# Mutating a nanobody against L-dopachrome isomerase

The target is L-dopachrome isomerase from a Verrucomicrobiota bacterium.

Target sequence: MPYLLIRTNRQISEAEQSSLLAEASQIVATSLAKPEKYVMVGYEPTSALVFDSKPDPAVFLDLRSIGIPEPARKTIAGALAKCMVERLDVSADRVYLVMTDVPAKHWGQGETTFG

Starting nanobody, numbered sequentially along the chain: EVQLVESGGGLVRAGGSLRLSCAASLRVDPETRVTMGWFRQDPGKEREFVAAILLKYDIPSYPDSVKGRFTISKDNARNAVYLQMNNLKPEDTAVYYCAVKLYDLRRVISKYYWGQGTQVTVSS

Predicted complex (target, then binder):
Amino acid sequence: MPYLLIRTNRQISEAEQSSLLAEASQIVATSLAKPEKYVMVGYEPTSALVFDSKPDPAVFLDLRSIGIPEPARKTIAGALAKCMVERLDVSADRVYLVMTDVPAKHWGQGETTFG
Amino acid sequence: EVQLVESGGGLVRAGGSLRLSCAASLRVDPETRVTMGWFRQDPGKEREFVAAILLKYDIPSYPDSVKGRFTISKDNARNAVYLQMNNLKPEDTAVYYCAVKLYDLRRVISKYYWGQGTQVTVSS
Repeated sequence: MPYLLIRTNRQISEAEQSSLLAEASQIVATSLAKPEKYVMVGYEPTSALVFDSKPDPAVFLDLRSIGIPEPARKTIAGALAKCMVERLDVSADRVYLVMTDVPAKHWGQGETTFG
Repeated sequence: EVQLVESGGGLVRAGGSLRLSCAASLRVDPETRVTMGWFRQDPGKEREFVAAILLKYDIPSYPDSVKGRFTISKDNARNAVYLQMNNLKPEDTAVYYCAVKLYDLRRVISKYYWGQGTQVTVSS
């Protein structure tokens, strides 16, 4: 169960948001070899975000998943960063990703857990 | 319109190698993402995923049954995708189909196209 949250101070149109979410979902599903039907992606613009003491465009990506294999991590990071640069018009050095490998028993769905 | 040409199948002894090739004629707009890959099928069974690569990001994907033995790659100059199959086993015997998934990011719809299939036979 992957979840990707895209936080940024870049505001984009609804159509661009839809394309961004669709592409990010495909990158995550493919990179983790998981069915895309289990991938959740959110876009959360913020009114204020500062990095390096500057309000310039920046992106913080939070990826959580049951299983993030070591060999996939650099590939996921590179692909998501490229996607953010192209779709959000941000500099690559202002895109950051945190990846959290979550045990199945810590992931709830409905009234139960996966573990 | 998408046309696929597969090649590279044949007969090989267990432990051997084969390289499958799939050339695609693709004309897609910038908001379409292309995944190319391979599925295989024994008679009377459903098609089984073998390998795929998301072309824009060069991201390969494999099931556990072939991981470490099969490698998918692309050749931008020839507009082709290759499946290198090493350490082949009799259970890898199947018809291998090249597949293309076109994903329209604006409409959020996928279309799939299939090749004609190429026979791979692994003898013990």

All structures and binding effects here are computed, not measured, and only experiments could confirm them.

## Variant 1: S61R/L105A

The binder's S61, in CDR2, grazes target T30 and A33, while its L105, in CDR3, rests against target A22 and E23. Mutating both is predicted to impair binding severely, so the starting design remains the current lead.

The variant cannot be placed reliably on the target, leaving no new contacts to read. Alanine may give up useful packing, arginine may be too bulky, or both.

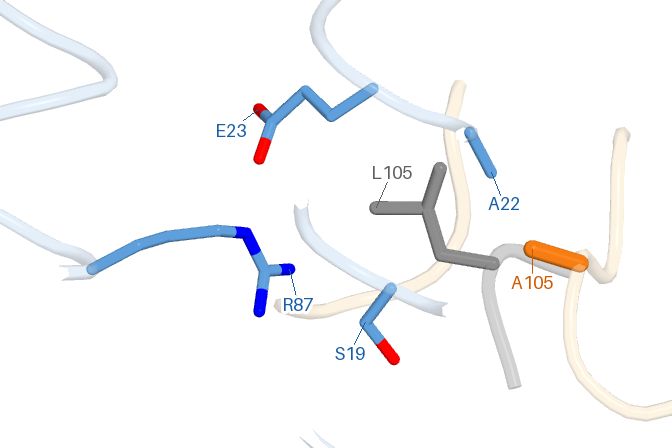
L105A overlaid on the earlier design's pose, with the old side chain in gray, the new one in orange and target S19, A22, E23 and R87 in blue. The close-ups each come from a single predicted structure, whose polar contacts are dashed; the discussion ignores those that don't recur across predictions.

## Variant 2: K101E/Y103R

In CDR3, K101 lies just within reach of target E36, and Y103 sits against target A22 and Q26. The variant outperforms the starting design in silico and becomes the current lead.

R103 still leans on target Q26, and adds a salt bridge to E36 and a hydrogen bond to the A22 backbone. Binder E101 only brushes Q26, while binder T35 gains a hydrogen bond to it. Arginine plausibly suits this site because its long stem can pack while its charged tip reaches an acid, though the two mutations are not tested separately.

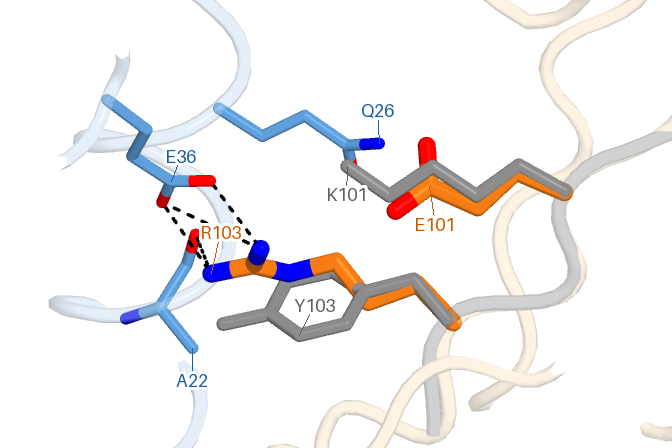
Y103R and K101E beside target A22, Q26 and E36.

## Variant 3: E31D/I59V

E31 in CDR1 forms a salt bridge with target R87. I59 in CDR2 nestles among target I27, T30, S31, T75 and A79. Computed binding is essentially unchanged, and neither mutation is kept.

The shorter D31 has no lasting target contact. V59 retains target T30, S31 and T75, and new hydrogen bonds join binder S61 to the T30 backbone and the binder's L105 backbone to target S19. A loss at position 31 may be cancelling a gain at 59.

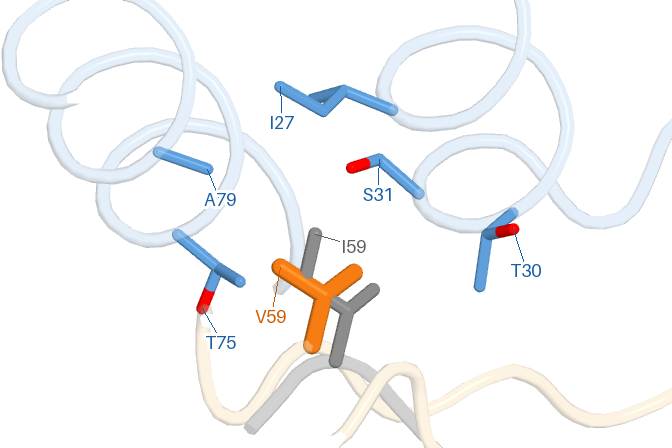
I59V among target I27, T30, S31, T75 and A79.

## Variant 4: I59V/R106I

The same trimming of I59, with its contacts from target I27 to A79, now comes with a mutation of CDR3's R106, which skims target S19. This pair is predicted to improve binding, and both mutations enter the current lead.

I106 hardly engages S19 either. V59 behaves as before, and the hydrogen bonds from binder S61 and L105 appear again. The repetition suggests that the smaller valine lets the loops settle differently, although removing the charge at 106 may also contribute.

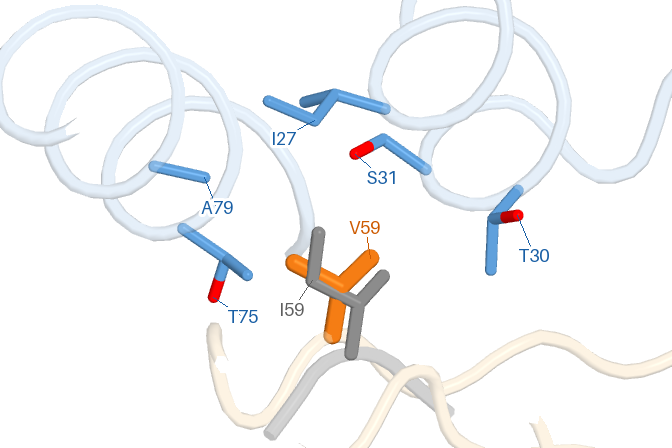
I59V with target I27, T30, S31, T75 and A79 around it.

## Variant 5: L54I/E101Y

L54 in CDR2 lies against target Q26 and I27, and binder E101 makes only glancing contact with Q26. The calculation strongly disfavors the variant, which is dropped.

I54 meets target Q26 and T30 but no longer I27, and Y101 adds no real contact. CDR3 also loses the bond from L105 to target S19 and the packing of V108 against target A22. Isoleucine's earlier branch point or tyrosine's bulk could be shifting the loops.

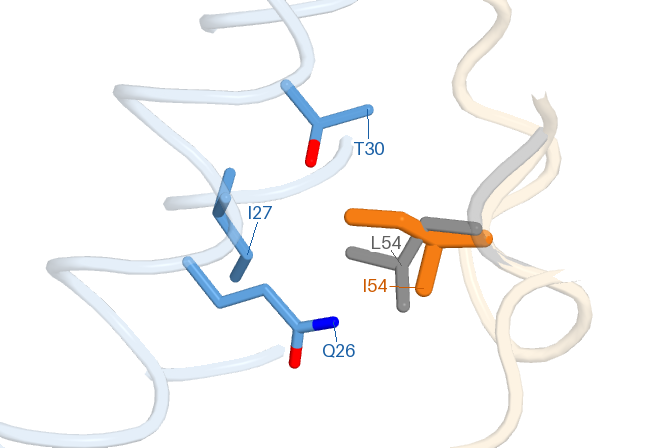
L54I next to target Q26, I27 and T30.

## Variant 6: V59I/E101K

Both mutations restore starting residues. Binder V59 contacts target T30, S31 and T75, whereas E101 sits at the fringe of target Q26. Computed binding goes down, and the current lead stands.

I59 reaches target A79 again and K101 grazes target E36, but the hydrogen bonds from binder S61 and L105 disappear. This fits the idea that isoleucine's extra methyl group costs contacts elsewhere, with the charge reversal at 101 as another possible cause.

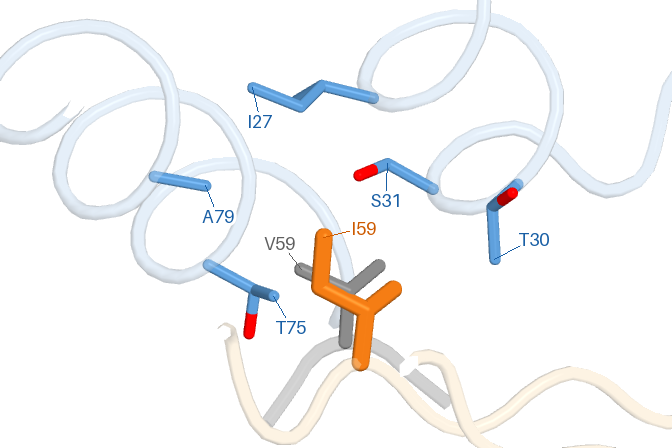
V59I among target I27, T30, S31, T75 and A79.

## Variant 7: P60T/S61G

In CDR2, P60 lightly brushes target T30 and T75, and S61 rests on T30 and hydrogen-bonds to its backbone. The variant is favored by the calculation and takes over as the current lead.

T60 and G61 make only faint contacts, so the serine's hydrogen bond appears dispensable. Elsewhere, framework F49 now meets target A33 and binder V108 meets target S18, although binder E101 ends up near the like-charged target E36. Removing a rigid proline and adding a flexible glycine may let the nanobody seat more closely.

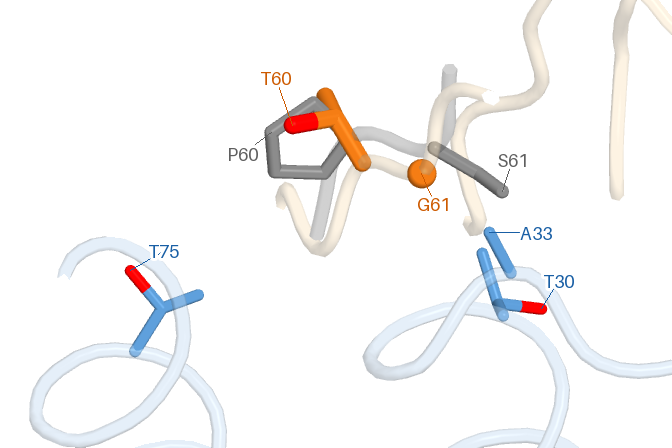
S61G and P60T near target T30, A33 and T75.

## Variant 8: A52L/L105Y

A52 in CDR2 scarcely reaches target T30. Binder L105 lies across target S19, A22 and E23, its backbone bonded to S19. Enlarging both is expected to hurt binding badly, and neither mutation is retained.

L52 gains nothing. Y105 adds packing and a hydrogen bond with target Q26, but the backbone bond to S19 is lost, as are binder R103's bond to target A22 and V108's contact with target S18. The ring may displace CDR3, or the leucine may crowd CDR2.

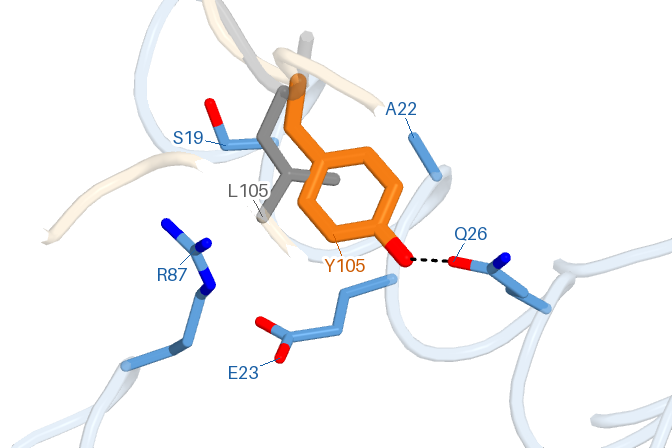
L105Y with target S19, A22, E23, Q26 and R87.

## Variant 9: T35N/L105Q

T35 in CDR1 is marginally in touch with target Q26 and T30, and binder L105 covers target S19, A22 and E23. The variant underperforms the current lead in silico and is set aside.

N35 hydrogen-bonds to target T30 and Q105 to target Q26. However, Q105 keeps side-chain packing only with E23, and binder R103 again loses its bond to target A22. New polar contacts seem to be poor compensation for the leucine's nonpolar fit.

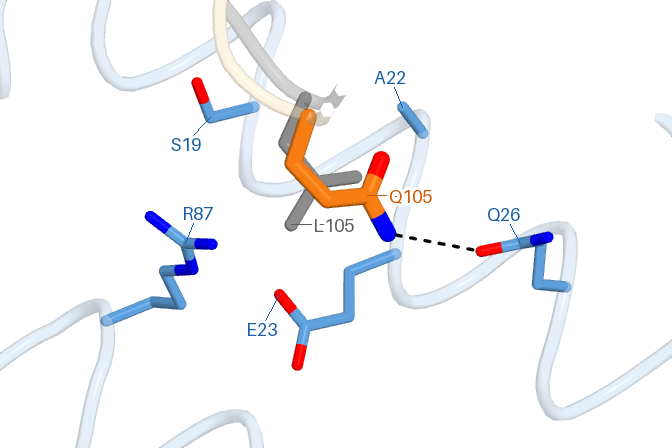
L105Q facing target S19, A22, E23, Q26 and R87.

## Variant 10: Y57R/V59A

Y57 in CDR2 hydrogen-bonds to target E23 and fits among I27, A79, K82 and C83. Binder V59 sits on target T30 and S31. With both replaced, computed binding falls sharply, so the current lead is kept.

R57 occupies the same site and forms salt bridges with target E23 and E86, but approaches the positive R87. A59 touches target I27 and T30 and leaves S31. Salt bridges may not repay the cost of partly burying a charge where an aromatic ring sat, and alanine offers less packing surface.

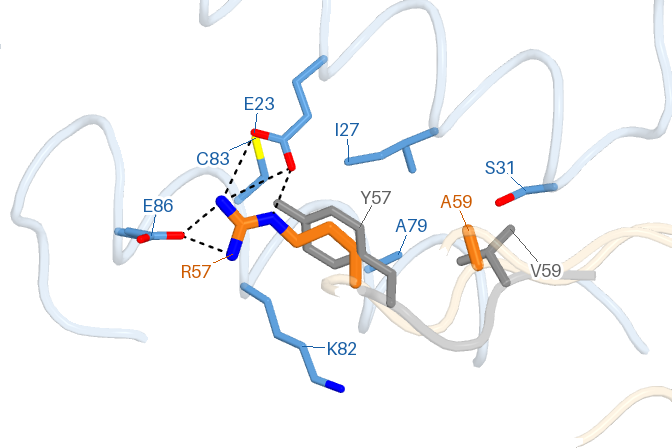
Y57R and V59A with target E23, I27, S31, A79, K82, C83 and E86.

## Variant 11: V59I/G61S

Binder V59, against target T30 and S31, and G61, just grazing target T30 and A33, both revert to their starting residues. The reversal is predicted to impair binding and is not adopted.

I59 spreads onto target I27, T75 and A79, and S61 meets A33. Meanwhile, binder F49 loses A33 and binder Y57 loses target C83. Once more, an isoleucine that touches more of the target comes with lost contacts elsewhere, suggesting that this stretch of CDR2 has little room to spare.

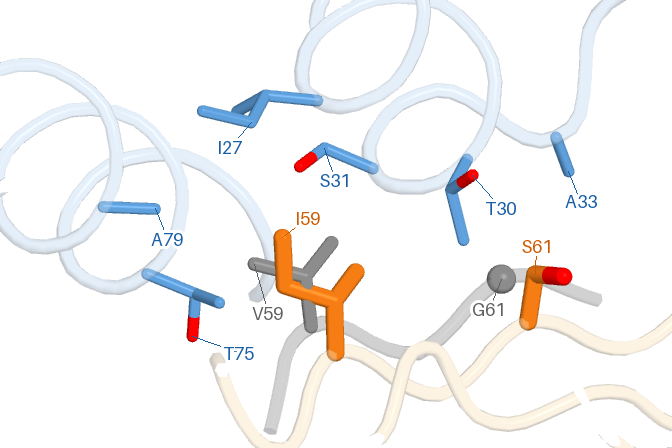
V59I and G61S with target I27, T30, S31, A33, T75 and A79.

## Variant 12: R33Y/E101P

R33 in CDR1 forms a salt bridge with target E23 but lies near the positive target R87. Binder E101 likewise faces a matching charge in target E36. The variant underperforms by a wide margin in silico and is discarded.

Y33 finds no stable partner, and P101 merely skims target Q26. Binder R103 and L105 lose their hydrogen bonds to target A22 and S19. Any relief of repulsion is probably outweighed by the missing salt bridge, by proline distorting CDR3, or by both.

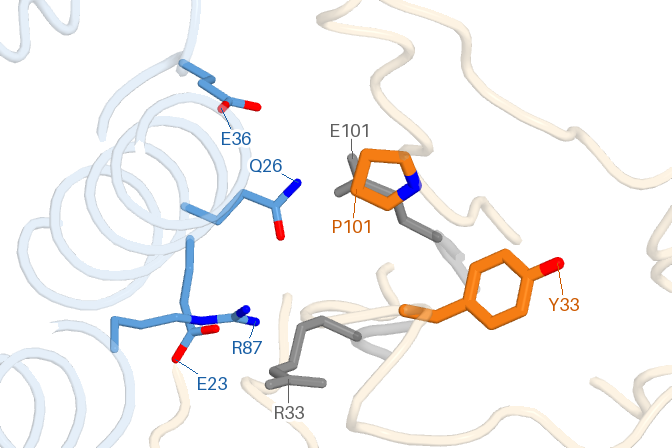
R33Y and E101P near target E23, Q26, E36 and R87.

## Variant 13: A52Y/L105I

The binder's small A52 borders target T30, and its L105 leans on target S19, A22 and E23. This combination is heavily disfavored by the calculation, leaving the current lead in place.

I105 keeps the leucine's contacts, while Y52 presses on T30 and hydrogen-bonds to the backbone of target A29 and K34. These contacts do not explain the result.

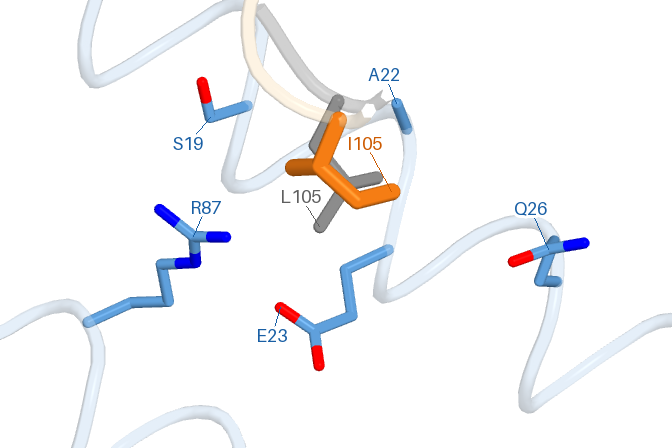
L105I alongside target S19, A22, E23, Q26 and R87.

## Variant 14: Y57K/T60R

Binder Y57 spans target E23, I27, A79, K82 and C83, whereas T60 only brushes target T30 and S31. Making both positive is expected to hurt greatly, and the variant is rejected.

No dependable binding pose emerges. Lysine lacks the tyrosine's broad ring and would bring a positive charge near target K82, which is one plausible cause, but R60 cannot be ruled out.

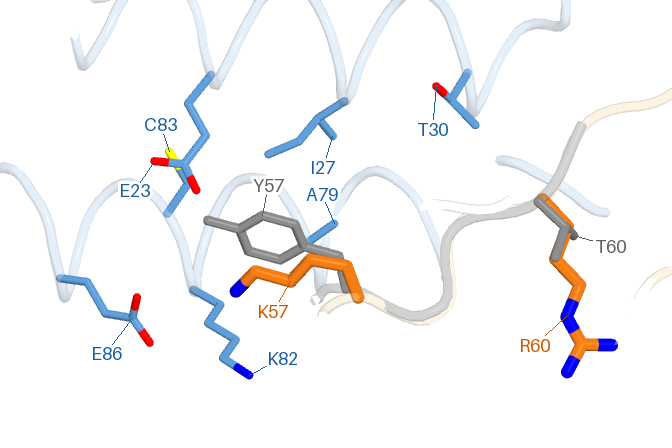
Y57K and T60R overlaid on the earlier design's pose, with target E23, I27, T30, A79, K82, C83 and E86.

## Variant 15: K56Y/V59Y

K56 in CDR2 makes a salt bridge with target E86, and binder V59 rests on target T30 and S31. Computed binding drops steeply, so neither tyrosine is carried forward.

Y56 lies against target K82 and E86, trading the salt bridge for a hydrogen bond. Y59 leaves T30 and S31 and touches only target T75. The ring is probably too large for the valine's site, and the lost charge pair may add to the cost.

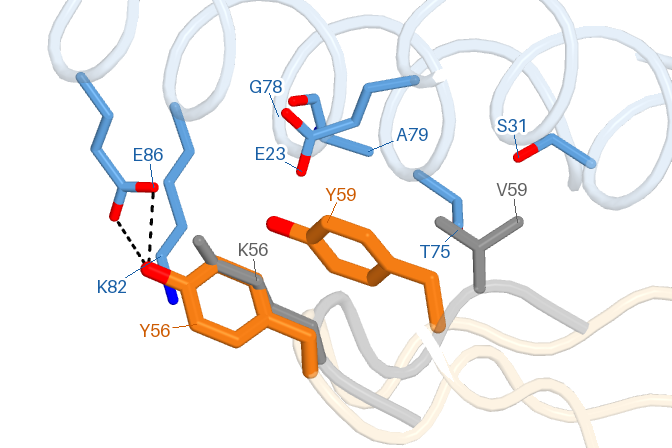
V59Y and K56Y with target E23, S31, T75, G78, A79, K82 and E86.

## Variant 16: Y57K/E101H

Lysine again replaces binder Y57, which bonds to target E23 and fills the space by I27 and A79. Histidine replaces binder E101, near target E36. The pair is predicted to impair binding severely, and the current lead holds.

Again the variant has no trustworthy placement. Seeing this with two different partner mutations casts suspicion on Y57K, although it is not tested alone.

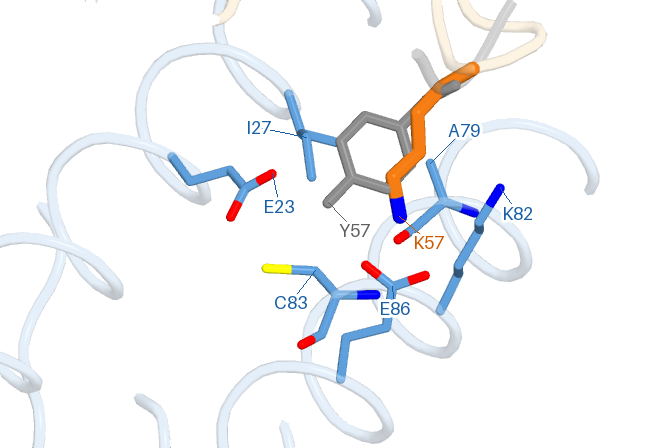
Y57K overlaid on the earlier design's pose, with target E23, I27, A79, K82, C83 and E86.

## Variant 17: E31N/Y57M

Binder E31 pairs with target R87, and Y57 combines broad packing with a hydrogen bond to target E23. The calculation disfavors these replacements, and they are not kept.

N31 has no steady contact. M57 holds on to target I27, K82 and C83 but loses E23 and A79. The setback is milder than in variants with arginine or lysine at 57, which hints that an uncharged, hydrophobic side chain does part of the tyrosine's job.

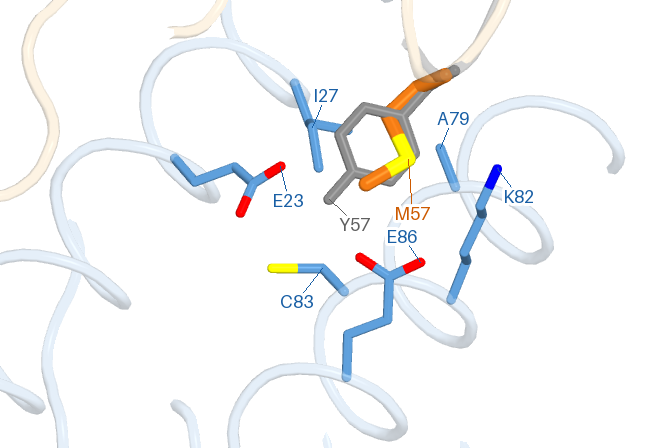
Y57M among target E23, I27, A79, K82, C83 and E86.

## Variant 18: R33H/K56R

The binder's R33 and K56 form salt bridges with target E23 and E86, respectively. In silico, the variant greatly underperforms the current lead and does not replace it.

H33 still touches E23 but without a salt bridge, while R56 pairs with both acids. Histidine is shorter and mostly neutral, and a charge supplied from position 56 may be no substitute for one at 33. The larger R56 could also carry its own cost.

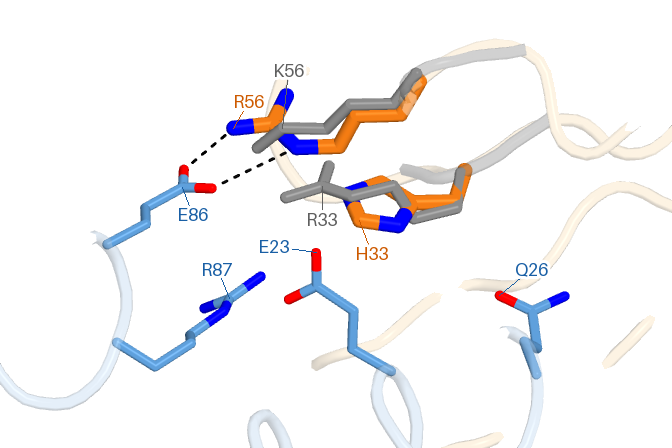
R33H and K56R beside target E23, Q26, E86 and R87.

## The final design: I59V/P60T/S61G/K101E/Y103R/R106I

The best design is variant 7, which also carries the mutations of variants 2 and 4. It is predicted to bind far better than the starting nanobody, and its interface is modelled with confidence.

Final sequence: EVQLVESGGGLVRAGGSLRLSCAASLRVDPETRVTMGWFRQDPGKEREFVAAILLKYDVTGYPDSVKGRFTISKDNARNAVYLQMNNLKPEDTAVYYCAVELRDLIRVISKYYWGQGTQVTVSS

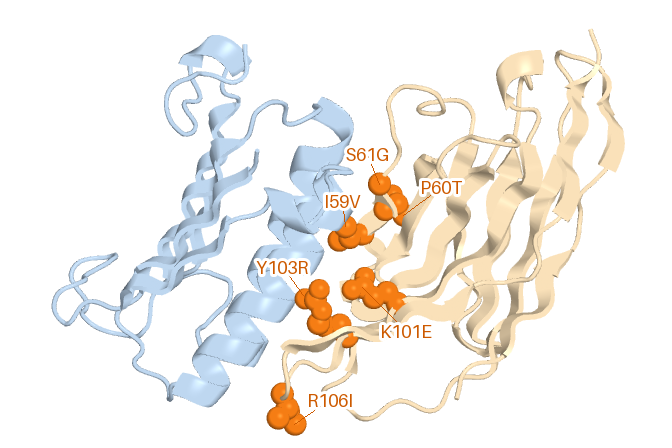
The whole final complex, with the target in pale blue, the binder in pale orange and side chains that differ from the start as orange spheres.

## What this target wants from a binder

The predictions favor a tyrosine at binder position 57, packing among target I27, A79, K82 and C83 and hydrogen-bonding to E23. Around it, they favor long side chains of complementary charge: binder E31 for target R87, R33 for E23, K56 for E86 and R103 for E36. Nonpolar packing comes from binder L54 on target Q26, I27 and T30, from L105 and V108 along the target helix bearing S18 to E23, and from F49 on target A33.

The calculations also prefer a compact CDR2, with valine at 59 followed by threonine and glycine. They disfavor variants with a positive charge at 57, bulk at 52 or 59, or a replacement for R33 or L105, even when new hydrogen bonds or salt bridges appear. Because every variant changes two residues, these preferences for single positions remain inferences.